Engineer: A histidine stands out at this site, on a target helix next to a stretch of strands. We have an N-acetyltransferase from Flavobacteriales and a 74-residue minibinder.

The target sequence is: MTIHIETDQYLIRDLEEFDAPGMYDLDSDPQVHKFLGNRPIKTIAEAEQTIALIRKQYRDNGIGRWAIIHKSTNDFVGWTGLKYEQQLRKGFNYCDLGYRLRRKYWGKGIATETANECLIYGFSRLGIKQICAAAHIDHHASNKILSKIGLKLTETFMFDGELHNWYSLQKSEWAGL

The starting binder is: MSKEEREILEADEEIFEALIEEVKKQIMELVAEIKEKGSSTEEEEKRLRRLMKIILFLTQIFLAIMDALDKDEQ

The two are predicted to dock like this:
């Protein structure tokens, strides 16, 4: 088990196979997938497959999404962090910042705090030069988080028949906050 | 900020949200028309580019308003 970031309340670590029940709760929730094409998973085996794919990204790429663990309860909160993305924008590969929390953890500032820690880690520890993100235009909570952590809205685009906002931040523009 | 200033921003938030929704509607209608006929005209492409620029600008302002309101609550 590899811990990458520790805050007062959270551990940010590699996803592990034993996270599958928490991932299932997360990704089977239709409200979590409302702005992700409305395709929640139906089985725990799908959650296991997602974890296996992400863990392969750690081996192949040196980065991938990480689990957020609530330290006081040892509860699985969701995932956050960086991955290389190749499918969202045609002909464009980039380092993507994303997050997804179980619904019971929404509205508590957790995504903002933990995504910001991953942004700092990516620029300061991994030497990444540019971090980008996308959010459905109607996903106001996600758009607010991306703006709060300092990513800049630079474009709108179509993906999967829906309008999305595109955010970008160069390391050279980053204040290190 | 003052109570009056906050009330103006809250009204602006609602106005920009409504403007974004209207421009989004026009974009989606235009995209649907192009898809239905299987091709686009030069004029349709120009209009789509303009609408995409407008919604970007409106969204940037909307996010700035939300950020200002969030900071006032802290």
């Amino acid at each position: 088990m590899t811990i990458h970031i520790e805050t007062d309340q959270y551990l940010i670590r590699d996803l592990e196979e034993f996270d599958a029940p928490g991932m299932y709760d997360l990704d089977s929730d239709p409200q979590v997938h409302k702005f992700l094409g409305n395709r929640p998973i139906k089985t725990i085996a799908e959650a296991e497959q997602t974890i296996a794919l992400i863990r392969k990204q750690y081996r192949d790429n040196g980065i991938g999404r990480w689990a957020i663990i609530h330290k006081s309860t040892n509860d699985f909160v969701g995932w956050t962090g960086l991955k290389y993305e190749q499918q969202l924008r045609k002909g464009f590969n980039y380092c993507d910042l994303g997050y997804r929390l179980r619904r019971k953890y929404w509205g508590k500032g957790i995504a903002t705090e933990t995504a910001n820690e991953c942004l700092i880690y990516g620029f300061s520890r991994l030497g990444i030069k540019q971090i980008c993100a996308a959010a459905h235009i109607d996903h106001h909570a996600s758009n607010k988080i991306l703006s709060k952590i300092g990513l800049k809205l630079t474009e709108t685009f179509m993906f999967d028949g829906e309008l999305h906002n595109w955010y970008s931040l160069q390391k050279s523009e980053w204040a290190g906050l | 900020m003052s109570k009056e200033e906050r009330e103006i921003l809250e009204a602006d938030e609602e106005i920009f949200e409504a403007l974004i929704e209207e421009v989004k509607k026009q974009i989606m209608e235009l995209v649907a028309e192009i898809k239905e006929k299987g091709s686009s005209t030069e004029e349709e492409e120009k209009r789509l580019r303009r609408l995409m620029k407008i919604i970007l600008f409106l969204t940037q302002i909307f996010l700035a308003i939300m950020d200002a309101l969030d900071k006032d609550e802290q």

Analyst: That histidine is H140. Site residues numbered above 100 belong to the target, and lower numbers to the binder, which faces it with two helices. All structures and binding effects here are computed, not measured, and may be mistaken. Each trial is compared with the reference, the best design so far.

Engineer: Take E to Q at position 21, in the first helix. E21 lies near the target's D138, another acid. Is binding diminished?

Analyst: No, it is predicted to be enhanced, and this becomes the reference. Q21 hydrogen bonds to D138, and K24 gains contact with I137. A neutral amide probably turns repulsion into attraction.

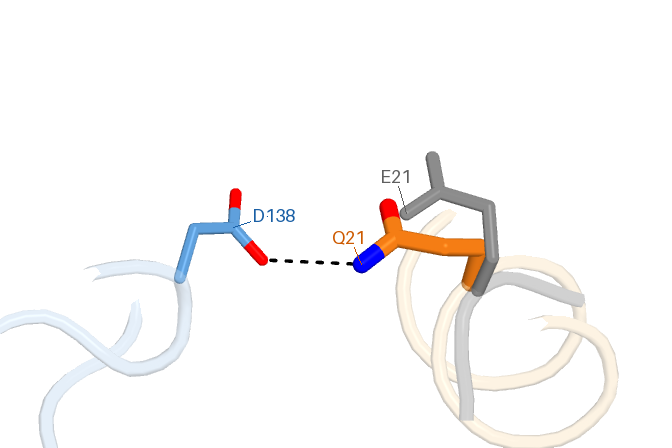
E to Q at position 21 beside D138, with the old side chain gray, the new one orange and target residues blue. Only one of the repeated predictions is pictured each time, with dashes for its possible hydrogen bonds; the text goes by what most predictions agree on, which may be fewer bonds.

Engineer: In the second helix, F62 rests against H140. Does F to S at position 62 reduce the binder's hold?

Analyst: Yes, the modelled hold is reduced. Serine makes no lasting target contact, and E17 loses its hydrogen bond to H140. Such a small side chain likely leaves the histidine ring uncovered.

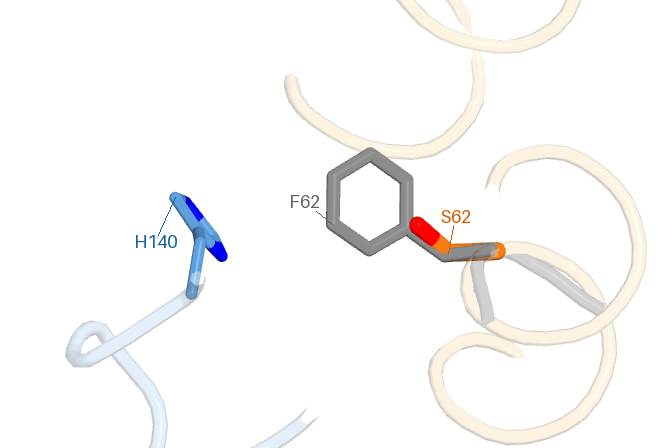
F to S at position 62, with the target's H140.

Engineer: Briefly: F to L at position 62, replacing that same ring, and binding?

Analyst: No clear predicted effect, so F62 stays. Leucine only grazes H140, but M66 now lies against it. Nonpolar cover from a neighbor may compensate.

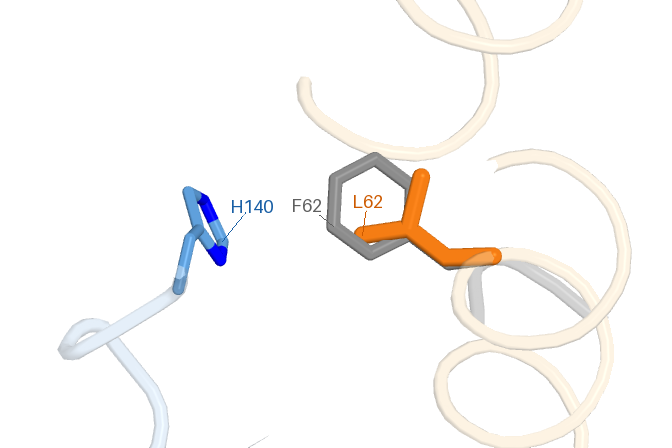
F to L at position 62, with the target's H140.

Engineer: L56 lies along the target strand from L153 to T156. Is binding diminished with L to N at position 56?

Analyst: Yes, sharply, in the prediction. Asparagine touches E155 and hydrogen bonds to T156, but leaves L153 and T154. Q60 loses its bond to the L153 backbone, and M28 and M52 each lose a contact. One polar bond seems a poor substitute for broad nonpolar packing.

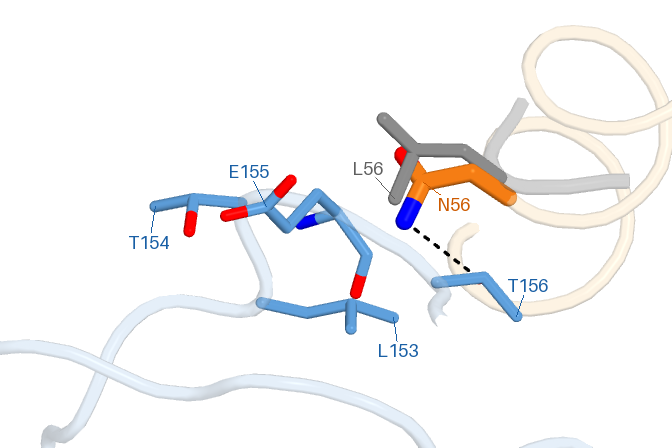
L to N at position 56, with target residues L153 to T156.

Engineer: Does L to M at position 56, on that same strand, loosen the hold?

Analyst: Yes, the computed hold is reduced, though less than with asparagine. Methionine keeps L153, T154 and E155 but misses T156, and L63 comes off L153. Leucine's branched shape appears to matter along with its greasiness.

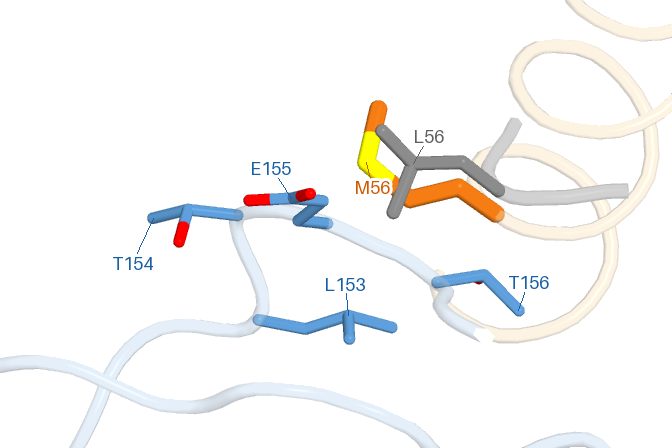
L to M at position 56, with target residues L153 to T156.

Engineer: Q60 leans on L153 and hydrogen bonds to its backbone. What does Q to R at position 60 do to binding?

Analyst: The prediction is that it impairs it. Arginine keeps both interactions, and M28 slips off L163. The contacts offer no clear explanation.

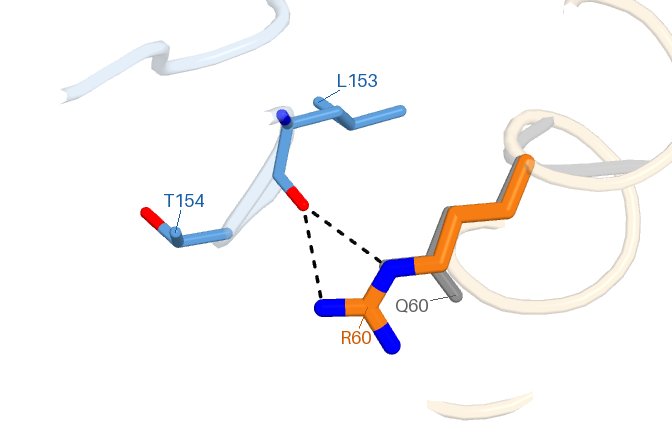
Q to R at position 60, with the target's L153 and T154.

Engineer: E17, in the first helix, hydrogen bonds to H140. Is binding diminished in the variant with E to I at position 17?

Analyst: No, predicted binding is essentially undiminished, and the reference stands. Isoleucine hardly reaches H140, while L63 gains contact with S147 and D70 with K144. The hydrogen bond looks dispensable, or those gains offset it.

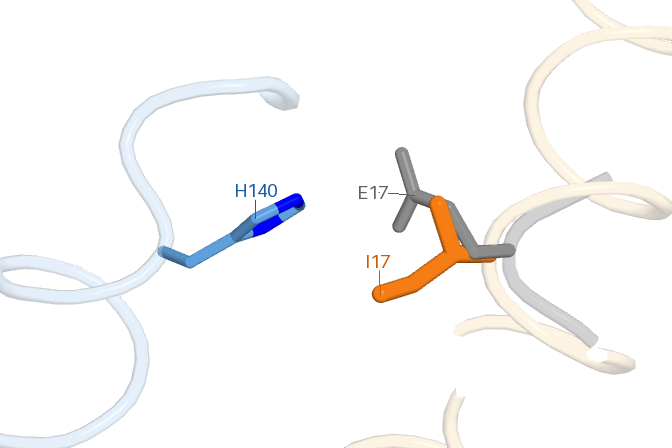
E to I at position 17, with the target's H140.

Engineer: Back to Q60, with its packing and backbone bond at L153. Does Q to L at position 60 weaken the hold?

Analyst: No, the modelled hold is about the same, and Q60 remains. Leucine touches L153 without the bond, so that bond seems optional. M28 leaves L163 here too, which makes that loss an unlikely explanation for arginine's result.

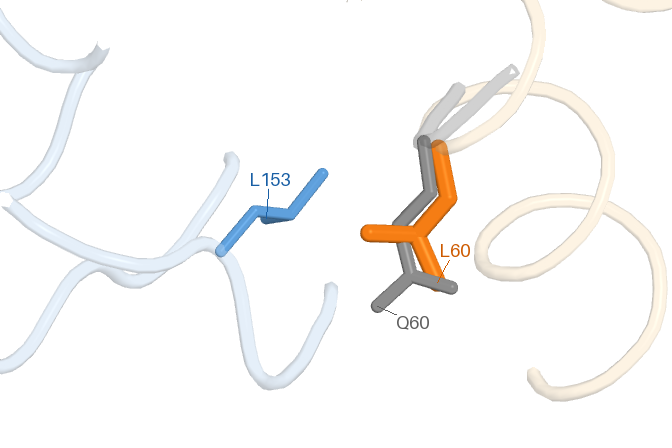
Q to L at position 60, with the target's L153.

Engineer: T59, in the second helix, also sits against L153. Briefly: T to A at position 59 and binding?

Analyst: It improves predicted binding and joins Q21 in the reference. Alanine only brushes L153 and N165, but L63 reaches S147, M66 meets H140, and D67 hydrogen bonds to S147. K24 loses I137 and M28 loses L163. A smaller side chain may let this helix settle better against the target's helix.

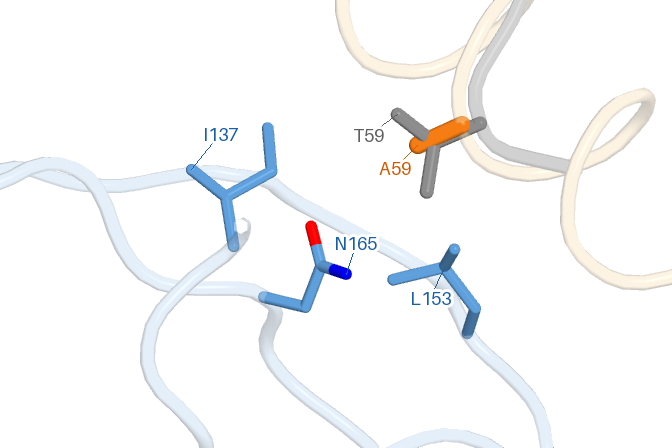
T to A at position 59, with the target's I137, L153 and N165.

Engineer: M52 contacts T156, F157 and L163, and makes a backbone hydrogen bond with T156. Is binding diminished by M to T at position 52?

Analyst: Yes, the computed drop is large. Threonine scarcely touches T156 and misses the others, and the bond from D67 to S147 disappears. Spanning this largely hydrophobic patch probably takes a long nonpolar side chain.

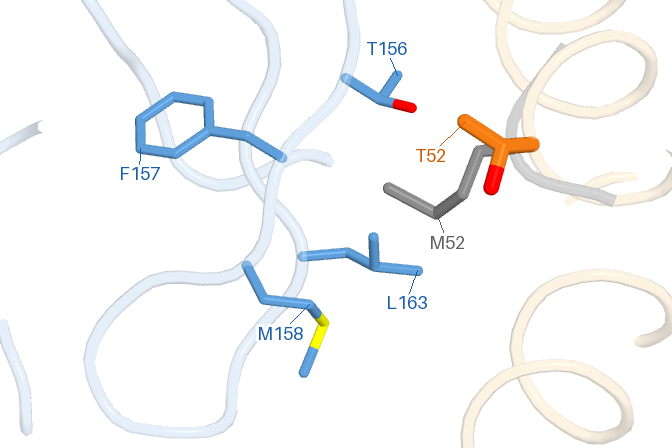
M to T at position 52, with the target's T156, F157, M158 and L163.

Engineer: One turn along, I55 sits against I137 and T156. Does I to M at position 55 reduce the hold?

Analyst: No, the predicted hold is much the same, so I55 stays. Methionine keeps both contacts, suggesting that this spot accepts more than one nonpolar shape.

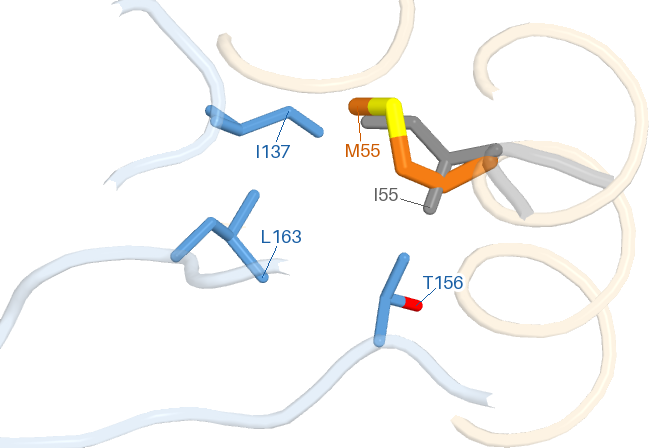
I to M at position 55, with the target's I137, T156 and L163.

Engineer: K24 forms a salt bridge with D138 and touches L163. D70 lies against K144 and K148 and pairs with both charges. How do K to H at position 24 and D to Q at position 70 together affect binding?

Analyst: They impair it severely in the model. H24 keeps only L163, and Q70 barely reaches the lysines. Losing salt bridges in both helices is the likely cause, but neither mutation's share can be separated.

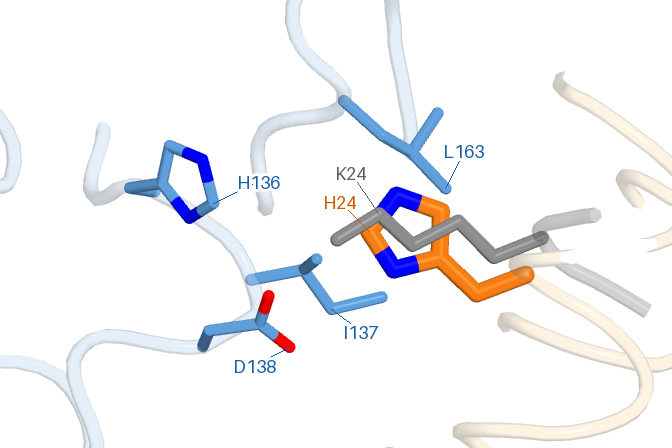
K to H at position 24, with the target's H136, I137, D138 and L163.

Engineer: Consider K24 on D138 and L163 again, with M52 on T156, F157 and L163. Is binding diminished with K to A at position 24 plus M to S at position 52?

Analyst: Yes, it is predicted to fall steeply. A24 just skims L163, and S52 just skims T156. L56, D67 and D70 also lose contacts. Shortening M52 was already very costly alone, so this says little about K24 itself.

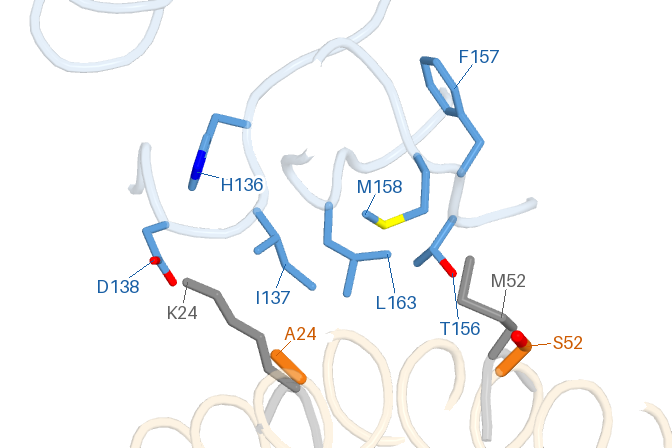
K to A at position 24 and M to S at position 52, with target residues including D138, T156, F157 and L163.

Engineer: A59 brushes L153 and N165, and F62 covers H140. Do A to S at position 59 and F to P at position 62 reduce the hold?

Analyst: Yes, the modelled hold is greatly reduced. S59 makes only faint contacts and P62 no stable ones. K24 regains I137, but M66 leaves H140, D67 loses S147 and D70 packs less against K144. Proline may distort the helix as well as uncover the histidine, though serine could contribute.

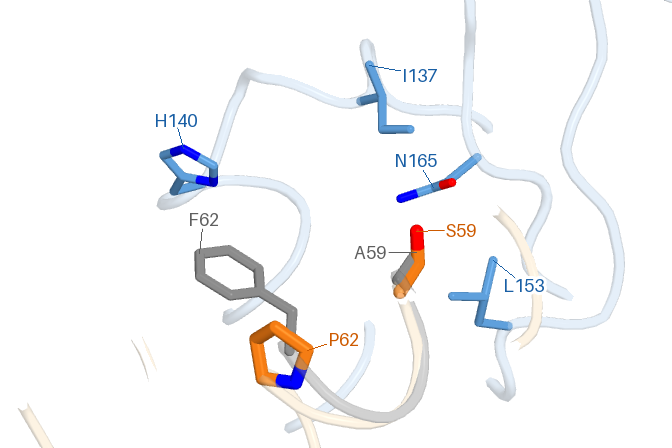
A to S at position 59 and F to P at position 62, with the target's I137, H140, L153 and N165.

Engineer: M28, in the first helix, touches M158, and D67, in the second, hydrogen bonds to S147. Briefly: M to Y at position 28, D to V at position 67, and binding?

Analyst: Together they improve predicted binding, and both enter the reference. Y28 lies against M158, E162 and L163 and hydrogen bonds to the L163 backbone. V67 meets K144 and K148, presumably along their hydrocarbon stems. K24 regains I137, while M52 loses its backbone bond. Broader packing probably helps, but neither mutation can be credited alone.

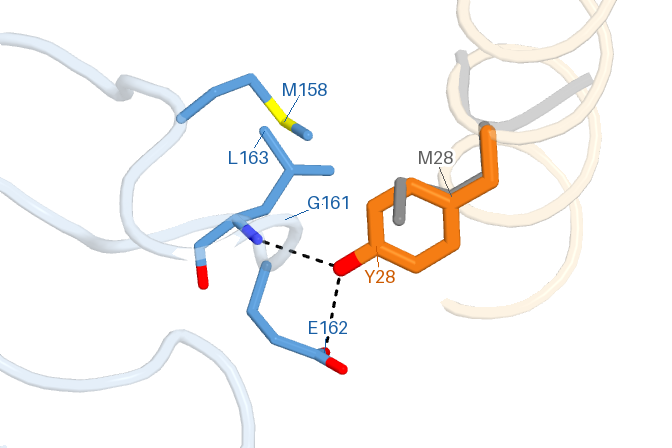
M to Y at position 28, with the target's M158, G161, E162 and L163.

Engineer: Which design is best overall?

Analyst: The one carrying Q21, Y28, A59 and V67. It is predicted to bind far better than the start, with a confidently modelled interface.

Its sequence is: MSKEEREILEADEEIFEALIQEVKKQIYELVAEIKEKGSSTEEEEKRLRRLMKIILFLAQIFLAIMVALDKDEQ

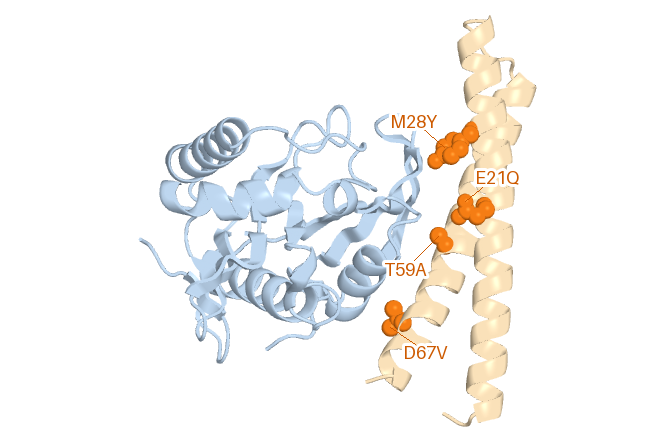
The final complex, with the target pale blue, the binder pale orange and side chains that differ from the start as orange spheres.

Engineer: What does this target want from a binder?

Analyst: The predictions favor nonpolar packing on its strands: a long methionine at binder position 52, leucine at 56, and isoleucine or methionine at 55. They favor alanine over threonine at 59, phenylalanine or leucine at 62 near H140, and a neutral amide at 21 facing D138. Positions 17 and 60 are more forgiving.

With support only from paired mutations, they also favor K24 and D70 opposite complementary charges, and Y28 with V67. They argue against an acid at 21, short polar residues at 52, 56 or 62, methionine at 56, arginine at 60, and probably proline within the second helix.